Sequence changes in a nanobody against a bacterial endonuclease

The target is a bacterial endonuclease: MQKYSVYVMASKSRTLYTGVTNDLERRVHEHKQKMGSKFASRYNINQLVYYEHYSDIRDAIAREKQIKSWRRAKKLALIESVNPEWQDLTIGWYG

The starting nanobody, numbered sequentially rather than by an antibody scheme: QVQLVESGGGVVQPGRSLRLSCAASGFTAITLMMGWYRQAPGKQRELVASISVMGGTKNYADSVKGRFTISRDNSKNTMYLQMNSLKPEDTAVYYCARVVLELDPDGMPYKYWGQGTQVTVSS

In silico complex, binder last:
Amino acid sequence: MQKYSVYVMASKSRTLYTGVTNDLERRVHEHKQKMGSKFASRYNINQLVYYEHYSDIRDAIAREKQIKSWRRAKKLALIESVNPEWQDLTIGWYG
Amino acid sequence: QVQLVESGGGVVQPGRSLRLSCAASGFTAITLMMGWYRQAPGKQRELVASISVMGGTKNYADSVKGRFTISRDNSKNTMYLQMNSLKPEDTAVYYCARVVLELDPDGMPYKYWGQGTQVTVSS
Repeated sequence: MQKYSVYVMASKSRTLYTGVTNDLERRVHEHKQKMGSKFASRYNINQLVYYEHYSDIRDAIAREKQIKSWRRAKKLALIESVNPEWQDLTIGWYG
Repeated sequence: QVQLVESGGGVVQPGRSLRLSCAASGFTAITLMMGWYRQAPGKQRELVASISVMGGTKNYADSVKGRFTISRDNSKNTMYLQMNSLKPEDTAVYYCARVVLELDPDGMPYKYWGQGTQVTVSS
């Protein structure tokens, strides 16, 4: 079953990056190794704070675009609805 | 028809333990988060403990760390809150909640609440 993820990364200062991927663990690892995007690497945006899974890439892309279009306050509300303490959700992923 | 039903509340002496249960039924959307909240008289409802289901990460309010443990049994679709070393300050109505990947018109995940169960800690 193919799985697509819409995700939000954050820096410690809560600078945000939204993306979509078909391999969330690899993509987040890339962010943590500063191999993701130039923007995310420059601002140390390496903590995974939110994600959703979709089976259809078109739904994932549409959702990613929707979240990207939001003002910061709405993005924060989304993250805090499921991760109110802003923990890095990758605990235990990489050993 | 989604339902969340809490049980396990009661009146106990300080230092004792209680275990709350939250049975869920009727949910078909992906669960993103499940949690326990509490509300004391005259105070705002506050998060006590939660599980970010996708990452398996558990979170606790500072006031309950080391004393409370959240857990789940997916085979029974039930979430638990083990409350040890109870204090009078823990007196509240405790609610379970779920956030699911079912989006409202604003693009936000829906949150469902149980009816609550009373916990009273007094001598």

Every structure and outcome here is a computational prediction, and none comes from an assay.

Round 1 makes two CDR3 changes, V99T and G107Y. V99 rests against target V82, and the G107 backbone hydrogen-bonds to target R63. The variant ranks far worse than the start, which remains the current lead. No reliable pose emerges, so contacts cannot show which change is responsible.

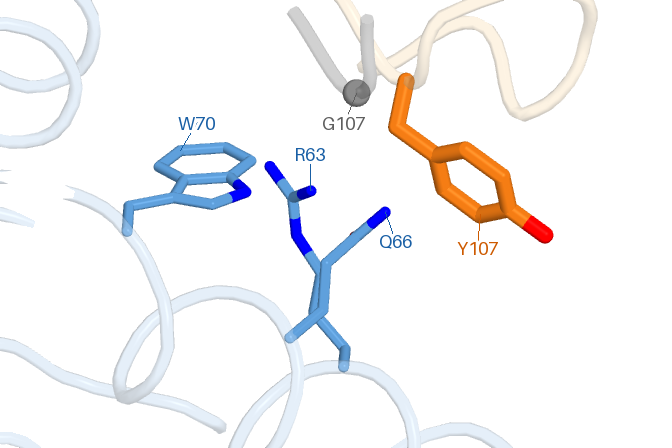
G107Y beside target R63, Q66 and W70, with the old side chain gray, the new one orange and target residues blue. The close-ups each come from a single predicted structure, whose polar contacts are dashed; the discussion ignores those that don't recur across predictions.

Round 2 tries S52I in CDR2, where serine only grazes target V82 and L89. The calculation strongly favors it, and it becomes the current lead. Isoleucine packs against target V82, N83 and L89, although binder V99 loses its contact with V82. The larger, nonpolar side chain probably buries a hydrophobic patch that serine leaves poorly covered.

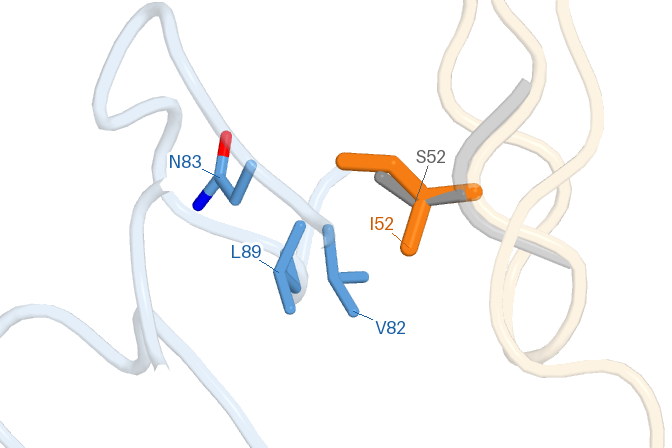
S52I with target V82, N83 and L89.

Round 3 combines G107V and M108I in CDR3. G107 bonds to target R63, while M108 lies across target W70, K74, A77 and L78. The pair ranks far worse. The nanobody cannot be placed with confidence, and either branched side chain might disturb the loop.

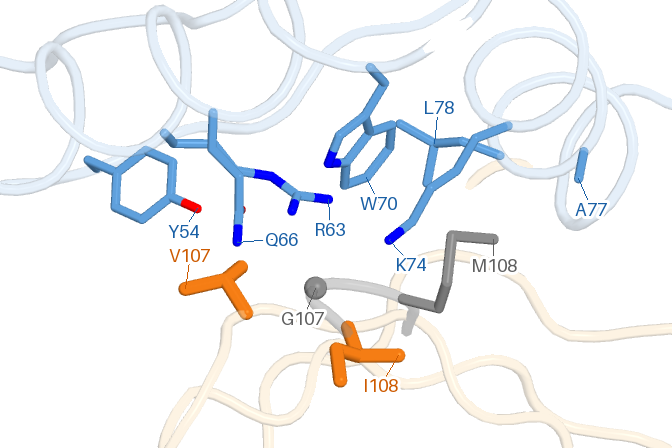
G107V and M108I near target R63, W70, K74, A77 and L78.

Round 4 pairs N59D in CDR2 with L101I in CDR3. N59 touches target E85 and hydrogen-bonds to Q87, and L101 sits against target E52. This variant is heavily disfavored and has no dependable pose. Repulsion between the new aspartate and target E85 is plausible, though the two changes are not separated.

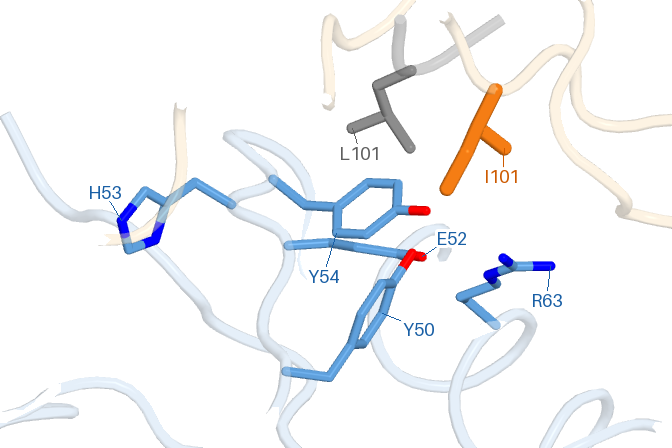
L101I among target Y50, E52, Y54 and R63.

Round 5 makes G107V alone, at the glycine whose backbone bonds to target R63. It ranks far worse, again without a trustworthy pose, so this change would suffice to explain round 3. The loop may need a backbone shape or a close approach that only glycine allows.

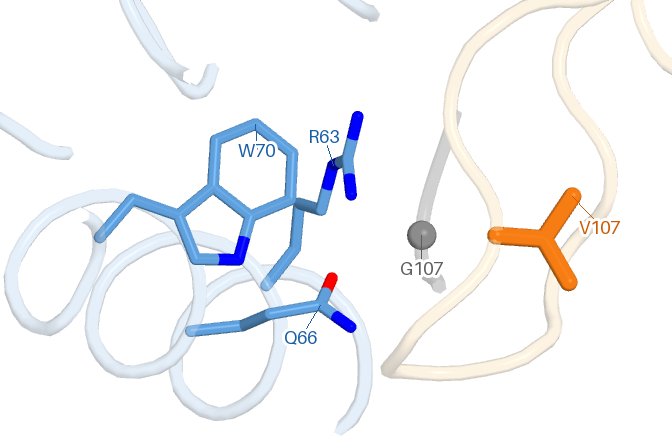
G107V with target R63, Q66 and W70.

Round 6 tries M54T in CDR2. Methionine contacts target Y51 and H53, and its backbone hydrogen-bonds to Y51. The ranking is essentially unchanged, and the current lead stays. Threonine keeps both interactions with target Y51 and adds another hydrogen bond to it, perhaps offsetting the lost H53 contact.

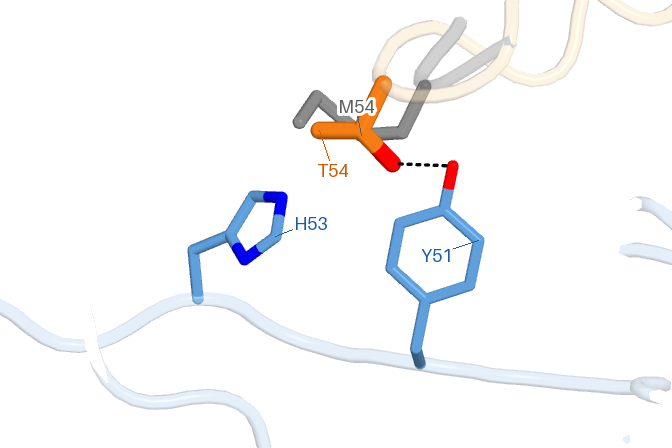
M54T beside target Y51 and H53.

Round 7 changes two CDR1 residues that both lean on target V82, through L32G and M33V. The calculation strongly disfavors the result and yields no reliable pose. Shrinking both side chains likely strips hydrophobic cover from that valine, but their separate shares are unknown.

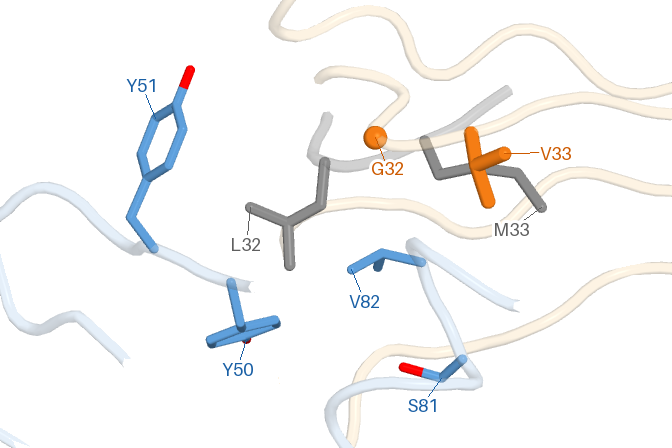
L32G and M33V near target Y50, Y51, S81 and V82.

Round 8 brings I30E in CDR1 and T57I in CDR2. I30 only brushes target H53, and T57 rests on target Q87. The variant ranks better, and both changes enter the current lead. E30 still hardly reaches target H53, whereas I57 adds target L89 to its Q87 contact. Framework residue L47 loses touch with target P84. Extra hydrophobic packing is a reasonable explanation, though neither change is tested alone.

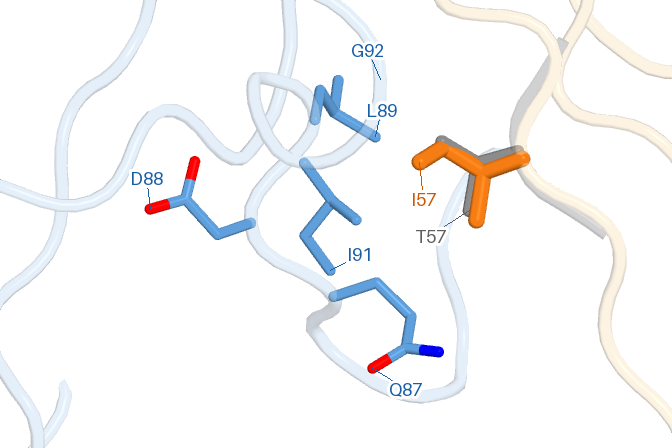
T57I with target Q87, L89 and I91.

Round 9 introduces L101Y and G107Y, replacing the leucine on target E52 and the glycine bonded to target R63. It ranks far worse, with no confidently modelled complex. That fits a need for glycine at 107 and says little about tyrosine at 101.

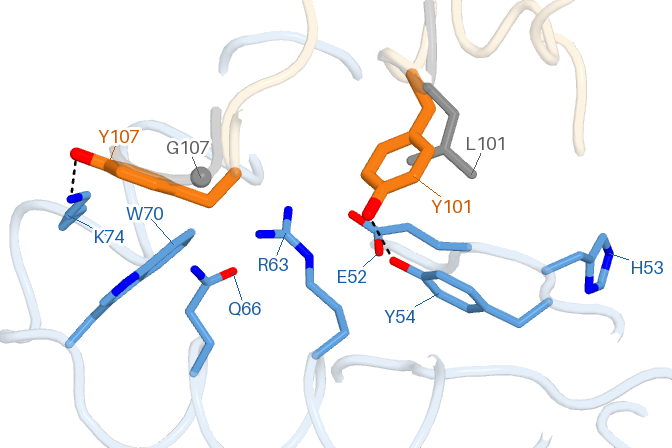
L101Y and G107Y near target E52, Y54, R63 and W70.

Round 10 tests N59Y, where asparagine contacts target E85 and hydrogen-bonds to Q87. It ranks about level with the current lead and is not kept. Tyrosine retains the packing on target E85 but loses the hydrogen bond, suggesting that this bond is dispensable.

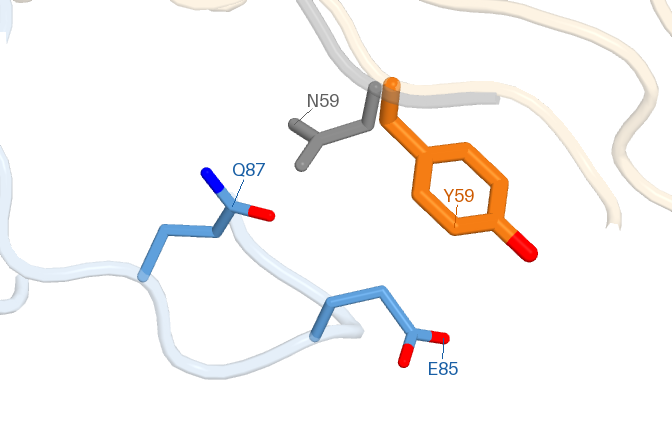
N59Y beside target E85 and Q87.

Round 11 combines I57V and L101I. I57 lies against target Q87 and L89, and L101 against target E52. The pair ranks worse. Both new residues keep the same partners, so the contacts do not explain the drop. A pose does survive with L101I here, which hints that N59D contributes to its loss in round 4.

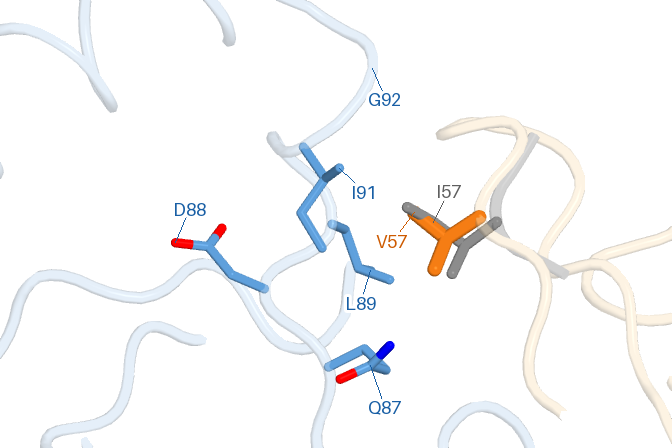
I57V with target Q87, L89 and I91.

Round 12 makes D106L in CDR3, where the aspartate's backbone hydrogen-bonds to target K74. The calculation has no clear preference, so D106 stays. Leucine makes the same bond, and a contact through the main chain presumably depends little on the side chain.

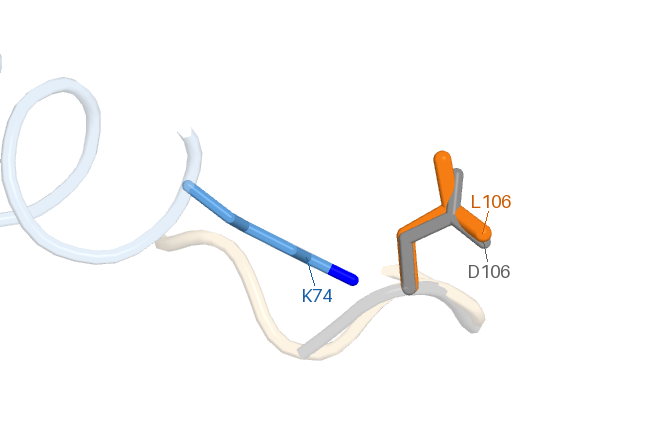
D106L beside target K74.

Round 13 tries N59S, replacing the asparagine that meets target E85 and Q87. The ranking barely moves, and the current lead is retained. Serine trades those contacts for a hydrogen bond to target E85, so the position seems to accept both small and large neutral residues.

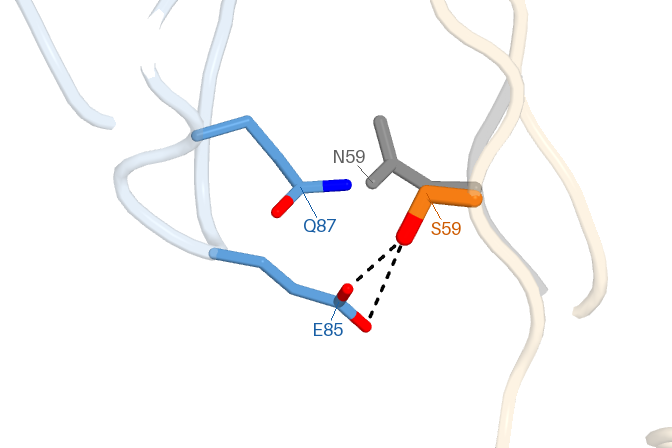
N59S with target E85 and Q87.

Round 14 makes M54G and M108G. M54 touches target Y51 and H53, and M108 spans target W70, K74, A77 and L78. The variant is strongly disfavored. G54 keeps only the backbone bond to target Y51, and G108 makes no lasting contact. Lost packing and floppier loops could both contribute, at either site.

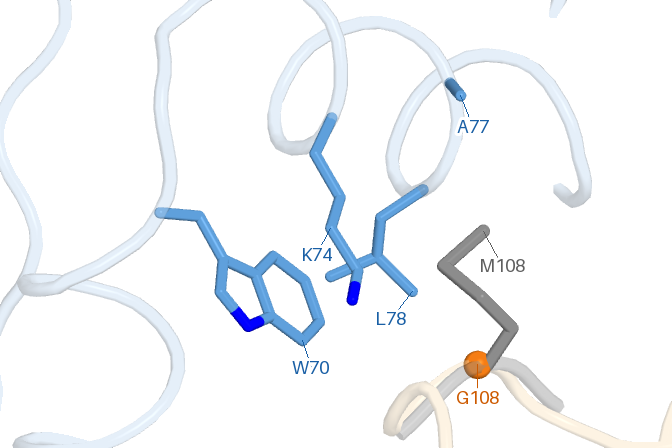
M108G near target W70, K74, A77 and L78.

Round 15 tests L32W in CDR1, where leucine sits against target V82. It ranks worse. Tryptophan reaches target Y50, V82 and L89, and binder V99 regains its V82 contact, so the added contacts do not account for the result. The bulky ring may fit only with some strain.

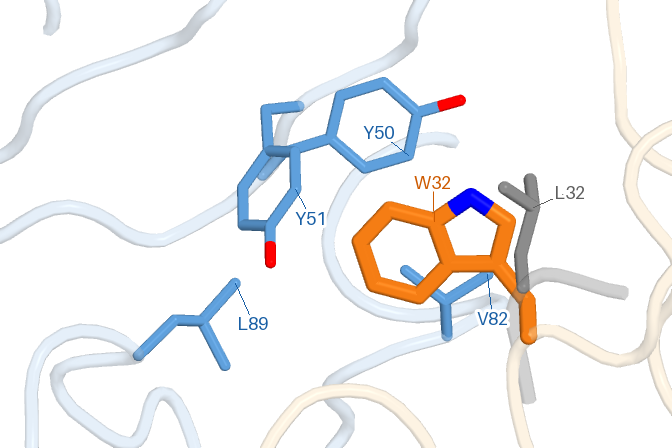
L32W among target Y50, V82 and L89.

Round 16 pairs V53S with M54E in CDR2. V53 has no stable partner, while M54 contacts target Y51 and H53 and makes a backbone bond to Y51. The calculation favors this variant, which becomes the current lead. S53 just grazes target Y51. E54 loses the backbone bond but still packs against that tyrosine and now hydrogen-bonds to target H53. Elsewhere, binder E30 gains a hydrogen bond to the backbone of target H53, L32 reaches target Y50, and I57 reaches target I91. A better polar match along this strand may help, but the credit belongs to the pair.

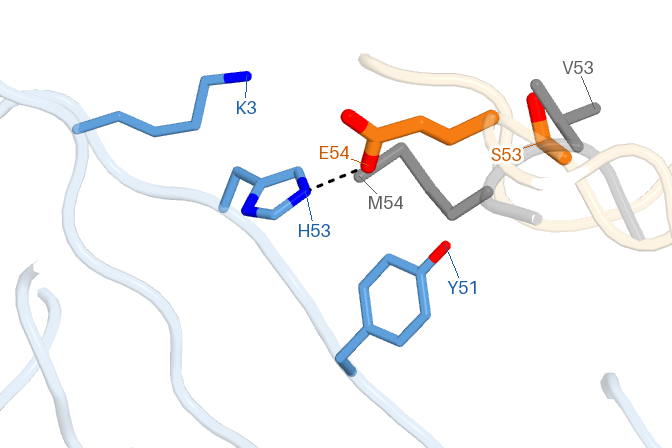
V53S and M54E near target K3, Y51 and H53.

Round 17 combines E30S and M108V. E30 packs against target H53 and bonds to its backbone, and M108 covers target W70, K74, A77 and L78. The variant ranks about the same and is not carried forward. S30 has no persistent contact and V108 merely skims target K74. Binder L32 also loses target Y50, while L47 recovers target P84. The contacts do not explain why so much loss costs so little.

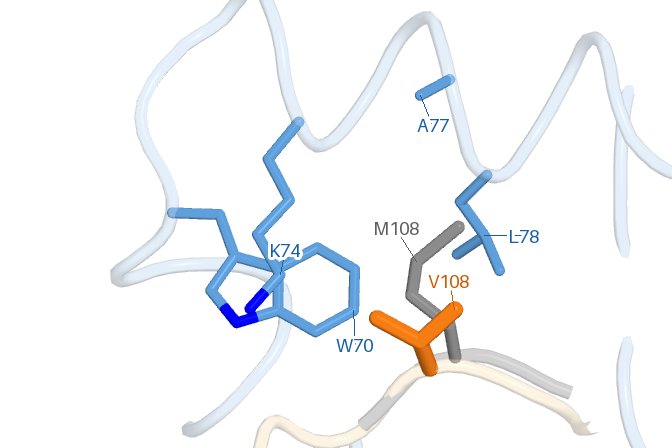
M108V with target W70, K74, A77 and L78.

Round 18 makes L103W in CDR3, where leucine rests on target R63. It ranks far worse. Tryptophan keeps that contact and adds target E52, but binder E30 loses both interactions with target H53, and L32 loses target Y50. The ring may nudge the nanobody out of position, although round 17 tolerates similar CDR1 losses, so they are unlikely to be the whole reason.

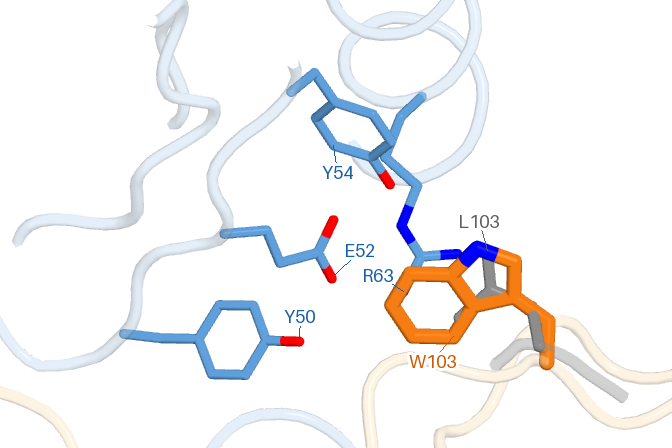
L103W among target Y50, E52, Y54 and R63.

Round 19 joins N59S with G107S. N59 now packs against target E85 and Q87, and G107 still bonds to target R63. The calculation heavily disfavors the pair and finds no reliable pose. Since N59S alone is neutral in round 13, losing the glycine is the likelier cause.

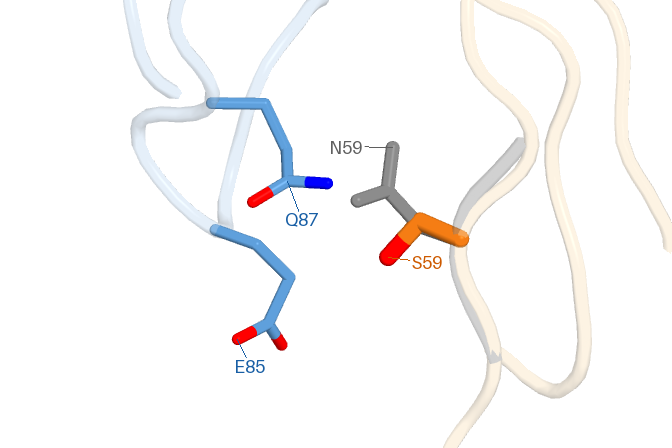
N59S beside target E85 and Q87, with the variant laid onto the earlier design's pose.

The best design overall comes from round 16. It carries I30E, S52I, V53S, M54E and T57I, ranks far better than the start, and has a confidently predicted interface.

Its sequence is: QVQLVESGGGVVQPGRSLRLSCAASGFTAETLMMGWYRQAPGKQRELVASIISEGGIKNYADSVKGRFTISRDNSKNTMYLQMNSLKPEDTAVYYCARVVLELDPDGMPYKYWGQGTQVTVSS

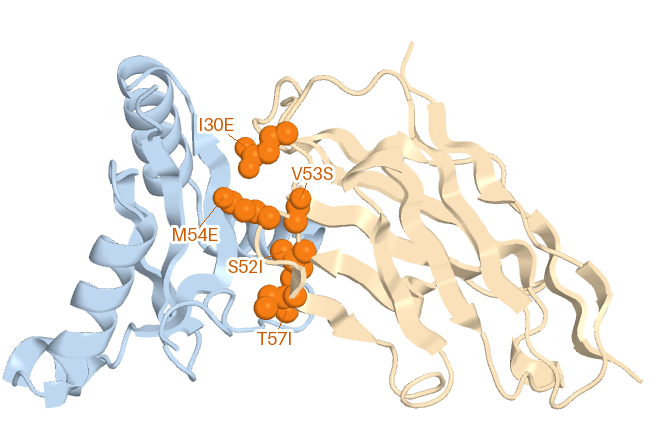
The whole final complex, with the target pale blue, the binder pale orange and side chains that differ from the start as orange spheres.

For this target, the predictions favor medium-sized hydrophobic side chains over its V82 and L89 patch. Binder I52 has the clearest support, with L32, M33 and I57 covering the same region. Beside target Y51 and H53, they favor the polar pair S53 and E54. In CDR3 they favor glycine at 107, bonded through its backbone to target R63, and leucines at 101 and 103. Binder M108 covers target W70 and the adjoining helix, although valine is tolerated there alongside E30S. Position 59 accepts the neutral replacements tried, and 106 accepts leucine.

The predictions disfavor every variant that replaces binder G107, as well as tryptophan at 32 or 103, shrinking 32 and 33 together, glycine at both 54 and 108, and I57V combined with L101I. An acidic residue at 59, next to target E85, is also suspect, though never tested alone.